# Substitutions in a minibinder against thiosulfate sulfurtransferase GlpE

The target was the bacterial thiosulfate sulfurtransferase GlpE.

Target sequence: MSTFKHLSVDQAQQLLQDDNCQIVDIRDQQSYSLNHIEGATHLHNENVAGFVDAADKNAPLIVYCYHGNSSQGAAQYFANQGFAEVYSMDGGFEQWRQLYPSVSDN

Starting binder sequence: EETIEVYFPLNDIFVQRVRVGGRYYEMNNGELEELIEAFNRGEEEEFLRRFRPKYRRFPYFRFRYRRRR

Predicted starting complex, target first:
Amino acid sequence: MSTFKHLSVDQAQQLLQDDNCQIVDIRDQQSYSLNHIEGATHLHNENVAGFVDAADKNAPLIVYCYHGNSSQGAAQYFANQGFAEVYSMDGGFEQWRQLYPSVSDN
Amino acid sequence: EETIEVYFPLNDIFVQRVRVGGRYYEMNNGELEELIEAFNRGEEEEFLRRFRPKYRRFPYFRFRYRRRR
Repeated sequence: MSTFKHLSVDQAQQLLQDDNCQIVDIRDQQSYSLNHIEGATHLHNENVAGFVDAADKNAPLIVYCYHGNSSQGAAQYFANQGFAEVYSMDGGFEQWRQLYPSVSDN
Repeated sequence: EETIEVYFPLNDIFVQRVRVGGRYYEMNNGELEELIEAFNRGEEEEFLRRFRPKYRRFPYFRFRYRRRR
């Protein structure tokens, strides 16, 4: 049975220095557009299947939400889809933005 | 210590069900975050008054959130 792992914000920052690492944001569109982690793909109902089909399932995948709670369910979903190394980021974007830079779609 | 049980559907990452006080509620990711904040303040009953309880359970990954501080 595959399962996800927990990842701190600091560990996520270190892991993202690897160009192979994938990161996804499961917050609402407005939150993502306002501010998100550089390189994060915004996931929603209409693109999740396409993301799963296209992604390198052997590369690390970081999943984050607002505070690290709902990202756990999403991380388990991706583990069930065959992703070998899936993380839920504890503290979510709200903790990330206190410590590290973020980008805006505007 | 009291806990919330969060039920993540196997095929949907944007909706979950939570069990609080013996009742089930359906909510999205943002609403779950609000519930957890209210729960940590002991205000979950007031927060949940806006939600209609559900009867059914479904296959899911279950996560137990423990009240903090």

Every structure and binding outcome described here was predicted computationally, not measured.

## F14Y

F14Y was predicted to weaken binding. In a binder loop, F14 had packed against target I26, L43, H44, N45 and V48, whereas the tyrosine design could not be placed reliably. This largely nonpolar site may have lacked room or a partner for the hydroxyl.

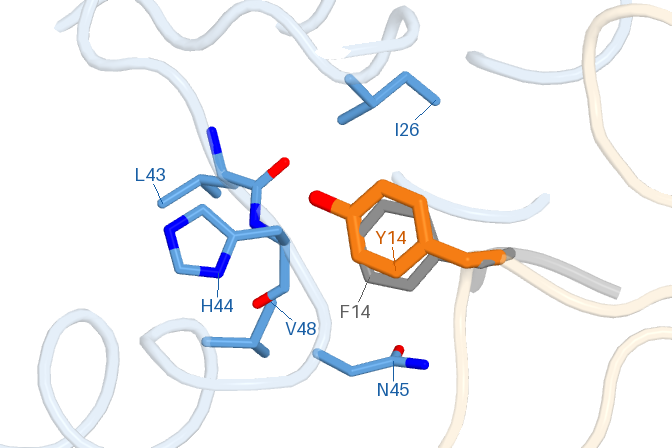
F14Y beside target I26, L43, H44, N45 and V48, with the old side chain gray, the new one orange and target residues blue. Each close-up shows one of several predicted models, with close polar atoms joined by dashes; the text counts only contacts that most of the models share.

## F8Y

F8Y left predicted binding essentially unchanged. In the binder's first strand, F8 had touched target S70 and G73, and tyrosine retained only G73. Binder E33 gained hydrogen bonds to target S70 and the H67 backbone, possibly compensating. The parent sequence was kept.

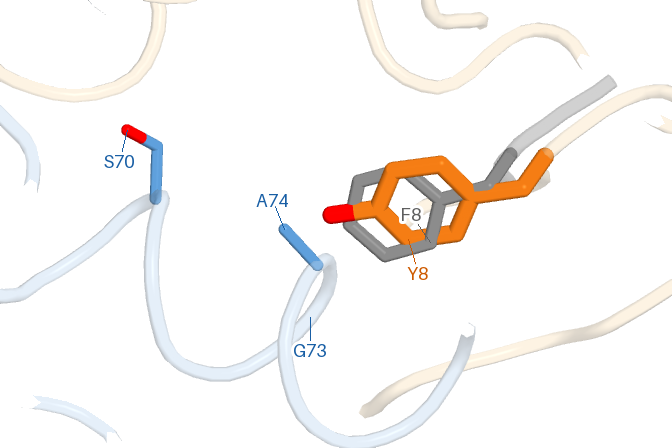
F8Y near target S70, G73 and A74, with the old binder laid onto the new pose.

## F14K

F14K gave a predicted loss in binding. No dependable pose remained once lysine replaced the ring that had contacted target I26, L43 and V48. As with tyrosine, the site appeared to disfavor added polarity, here a charge that would be costly to bury.

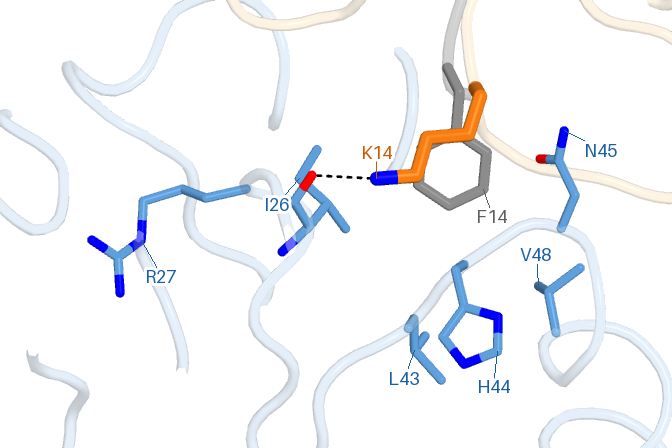
F14K beside target I26, R27, L43, H44, N45 and V48.

## N29S

N29S made little difference to predicted binding and was not retained. In the binder's first helix, N29 had hydrogen-bonded to the target I26 backbone and packed against S70. Serine hydrogen-bonded to S70 instead, perhaps offsetting the lost bond and the loss of some neighboring contacts.

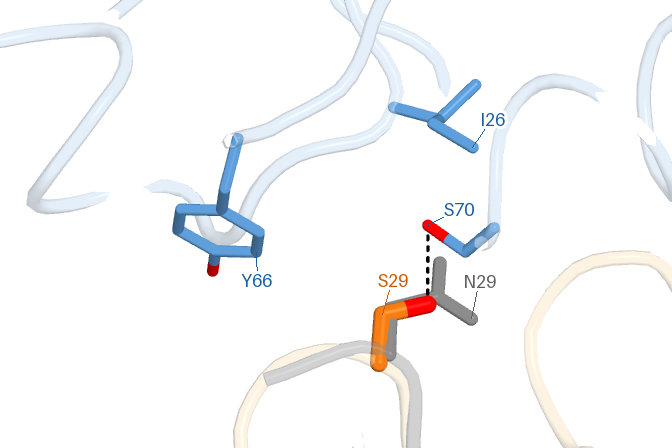
N29S with target I26, Y66 and S70.

## I13F

I13F was predicted to diminish binding. Binder loop residue I13 had nestled against target A74, Y77 and F78, but the new design's position on the target was uncertain. Phenylalanine preserved hydrophobicity, so its greater bulk was the likelier problem.

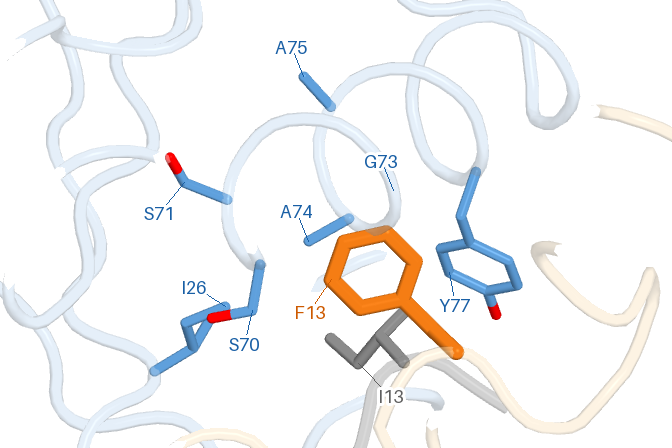
I13F laid onto the earlier design's pose, near target I26, S70, S71, G73, A74, A75 and Y77.

## N29W+F61H

Together, N29W+F61H produced a predicted loss. Binder N29 had bonded to the target I26 backbone, and F61, in the fourth strand, had packed against target F4 and Q76. The design had no reliable pose. Tryptophan's bulk, histidine's polarity or both could have been responsible.

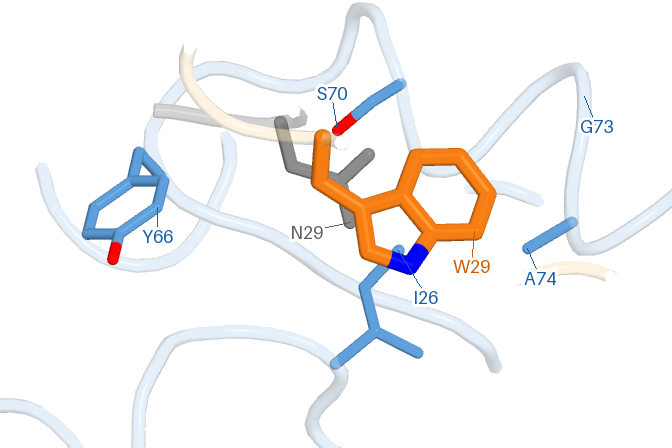
N29W, from the N29W+F61H design, near target I26, Y66, S70, G73 and A74.

## E37M

Predicted binding was about the same with E37M. In the binder's first helix, E37 had only grazed target H67, so little was at stake, and methionine formed no consistent contact. Although binder F8 gained packing against target Y77, the starting design remained the parent sequence.

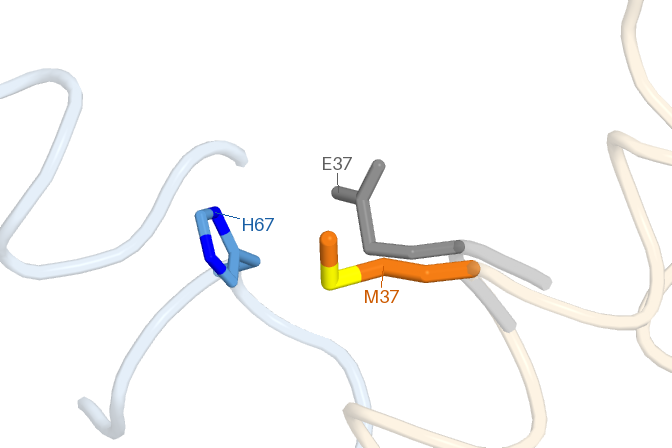
E37M next to target H67.

## E33D+Y65F

E33D+Y65F was predicted to strengthen binding and became the parent sequence. In the binder's first helix, E33 had packed against target Y66 and hydrogen-bonded to H67 and N69. The shorter aspartate lay along target C65, Y66, H67 and N69, bonding to the backbones of Y66, H67 and S70, to the S70 side chain and, through its own backbone, to N69. Such an arrangement suits a carboxylate, which can accept hydrogen bonds from a loop's backbone amides.

In the binder's fourth strand, Y65 had scarcely reached target N69, whereas F65 packed against N69 and Q72. Binder E37 also gained packing on target H67 and a hydrogen bond to N69. Neither substitution was tested alone, so their contributions could not be separated.

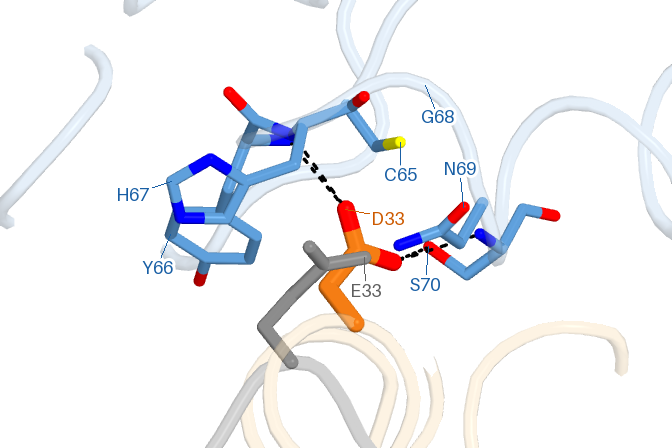
E33D, from the E33D+Y65F design, with target C65, Y66, H67, G68, N69 and S70.

## G30R

G30R brought a large predicted gain and was carried forward. Glycine, in the binder's first helix, had made only marginal contact with target Y66. Arginine packed against that ring, formed a salt bridge with target D28 and hydrogen-bonded to S31. Its length and positive charge apparently engaged a previously unused surface. Binder D33 also added a bond to the target G68 backbone.

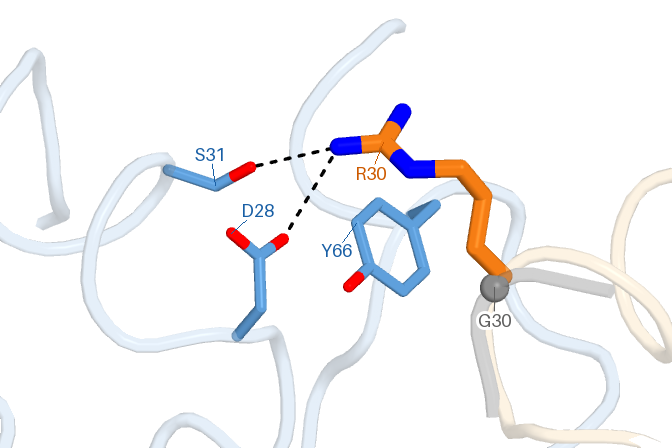
G30R with target D28, S31 and Y66.

## F65L

F65L was predicted to weaken binding sharply. Binder F65 had packed against target N69 and Q72, but leucine merely brushed Q72. A flat ring probably covered these amide side chains better, and a new bond from binder D33 to the target N69 backbone did not compensate.

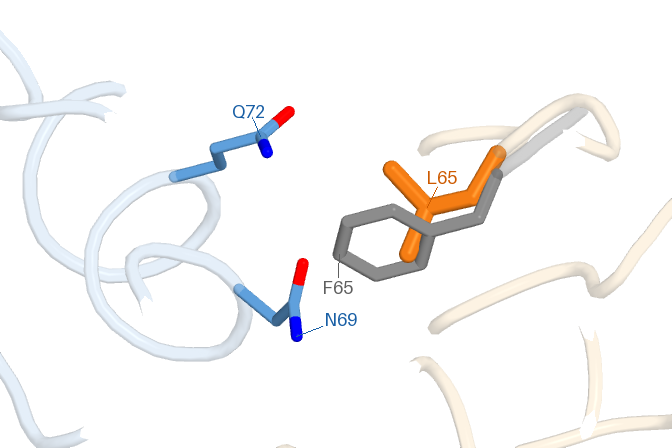
F65L beside target N69 and Q72.

## E37S

A large predicted loss followed E37S. Binder E37 had packed against target H67 and hydrogen-bonded to N69, and serine hardly reached either. Binder D33 also exchanged its backbone partner on the target from Y66 to N69. The contrast with the neutral E37M suggested that glutamate mattered once E33D+Y65F had brought it into contact.

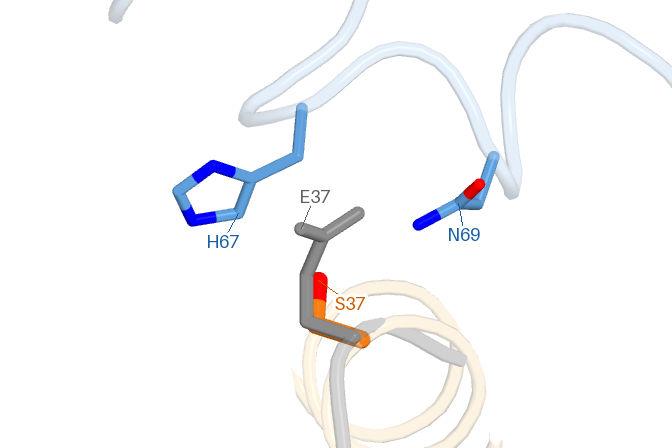
E37S beside target H67 and N69.

## L32I

L32I was predicted to diminish binding greatly. From the binder's first helix, both leucine and isoleucine packed against target S70, so the contacts did not explain the result. Isoleucine's branch near the backbone may have fitted the helix less well.

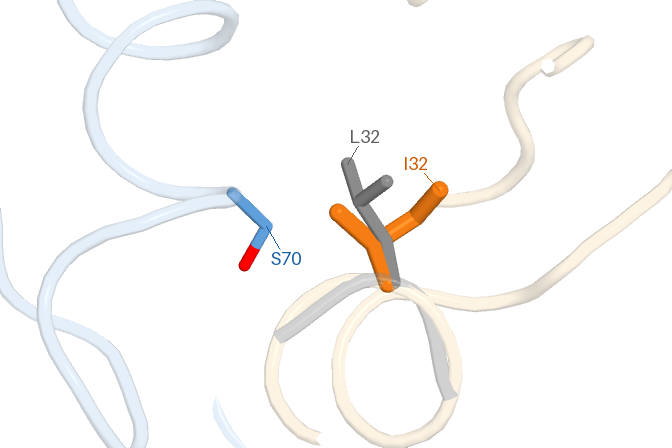
L32I next to target S70.

## D33I

D33I caused a steep predicted loss. Binder D33 had hydrogen-bonded along the target segment from Y66 to S70, and without it no trustworthy pose was obtained. Isoleucine's side chain cannot form those bonds and probably left the loop's polar groups unsatisfied.

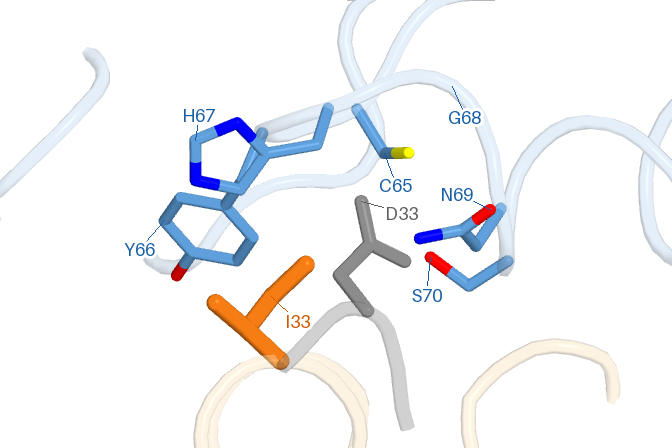
D33I with target C65, Y66, H67, G68, N69 and S70.

## F63L

F63L was predicted to boost binding substantially, giving a new parent sequence. In the binder's fourth strand, F63 had packed against target Q72, with F4 contact seen only in some earlier models. Leucine engaged both, and binder F61 gained packing against target G73. The smaller side chain may have let the strand settle closer, although the contact changes were modest for so large a gain.

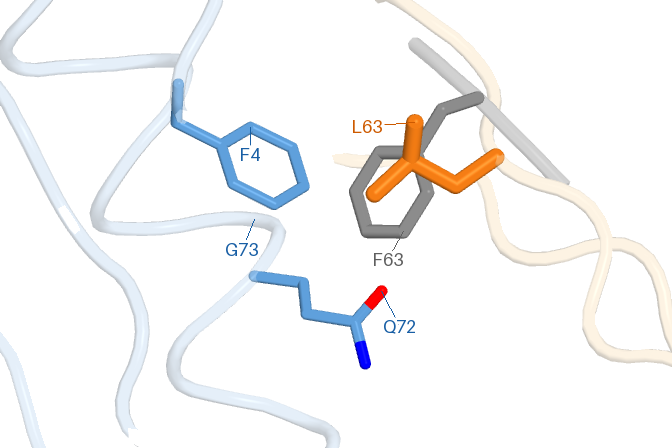
F63L near target F4, Q72 and G73.

## L32F

With L32F came a large predicted loss. Phenylalanine kept binder L32's contact with target S70 and added N69, but binder I13 lost target V48 and binder F61 lost target G73. The ring may have shifted the interface. Together with L32I, this suggested a need for leucine's particular shape.

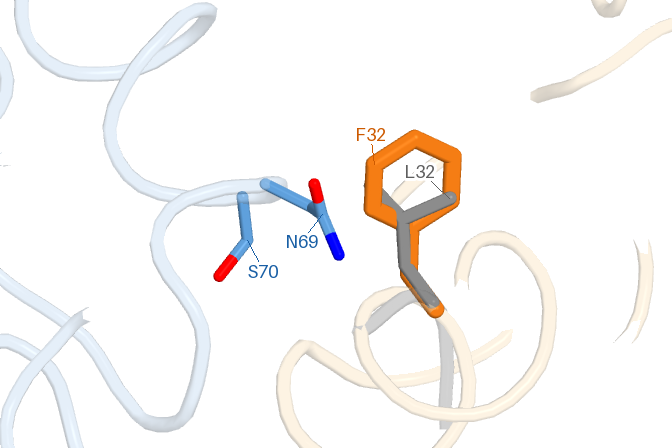
L32F beside target N69 and S70.

## I13P

I13P was predicted to weaken binding markedly. Binder I13 had by then packed against target V48, A74, Y77 and F78, of which proline kept only A74 and Y77. Binder D33 also lost its bonds to the target Y66 and G68 backbones. Proline probably underfilled the site that phenylalanine had seemed to crowd, and it may have distorted the binder loop.

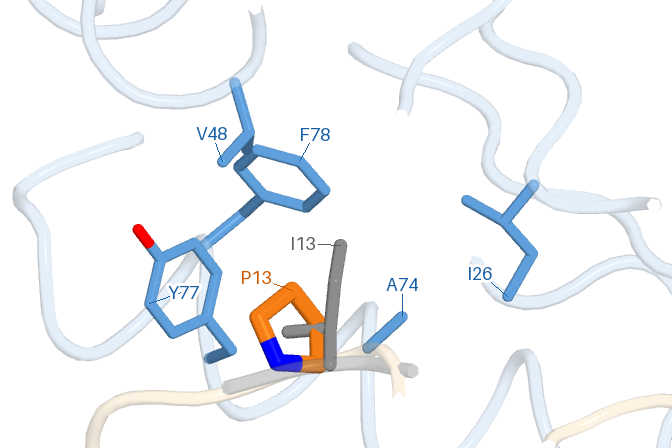
I13P near target I26, V48, A74, Y77 and F78.

## D12N

D12N resulted in a predicted loss. At this binder loop position, aspartate and asparagine alike only skimmed target N45, leaving the outcome unexplained by contacts. The negative charge may have helped to shape the loop bearing I13 and F14.

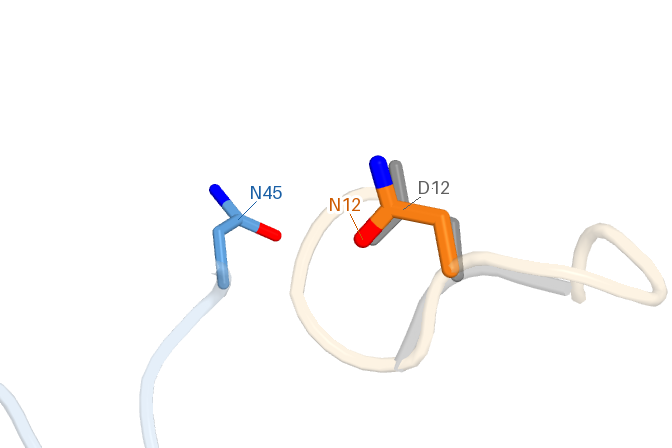
D12N next to target N45.

## F61V

F61V was predicted to diminish binding. Binder F61 had rested against target G73 and Q76, whereas valine made only glancing contact with Q76 and N80. It was probably too short to reach the flat patch that glycine leaves on the target helix.

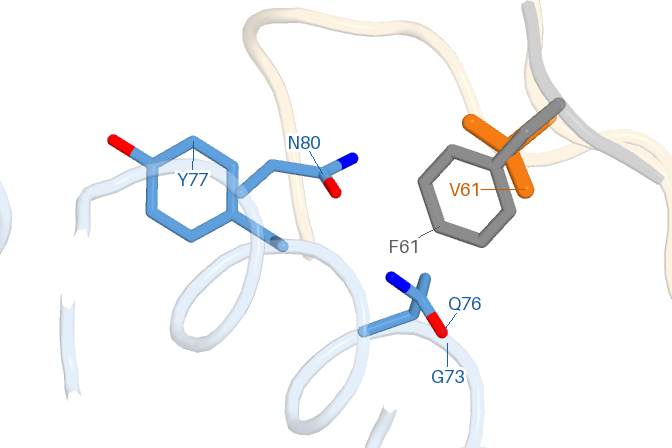
F61V near target G73, Q76, Y77 and N80.

## Final design

The best design combined G30R, E33D, F63L and Y65F. It had a confidently modelled interface and was predicted to bind far more strongly than the starting design.

Final binder sequence: EETIEVYFPLNDIFVQRVRVGGRYYEMNNRELDELIEAFNRGEEEEFLRRFRPKYRRFPYFRLRFRRRR

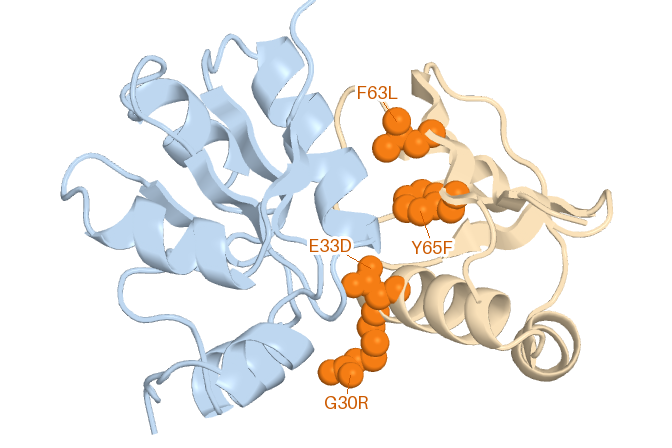
The final complex, with the target pale blue, the binder pale orange and side chains differing from the start as orange spheres.

## What the predictions favored

Along the binder's first helix, the predictions favored aspartate at 33 to bond with the target's Y66 to S70 segment, arginine at 30 to reach target D28, S31 and Y66, and glutamate at 37 against target H67 and N69. Position 32 preferred leucine to isoleucine or phenylalanine, while 29 accepted asparagine or serine in the starting design.

In the binder loop, the predictions favored closely fitted nonpolar residues: isoleucine at 13 against target V48, A74, Y77 and F78, and phenylalanine at 14 against target I26, L43 and V48. Aspartate was preferred to asparagine at 12, for unclear reasons. On the binder strands, phenylalanine suited 61 and 65, over target G73/Q76 and N69/Q72 respectively, and leucine suited 63, beside target F4 and Q72. Position 8 tolerated phenylalanine or tyrosine.

The changes to avoid, by these predictions, were added polarity at binder position 14, phenylalanine or proline at 13, a nonpolar residue at 33, and smaller side chains at 37, 61 and 65.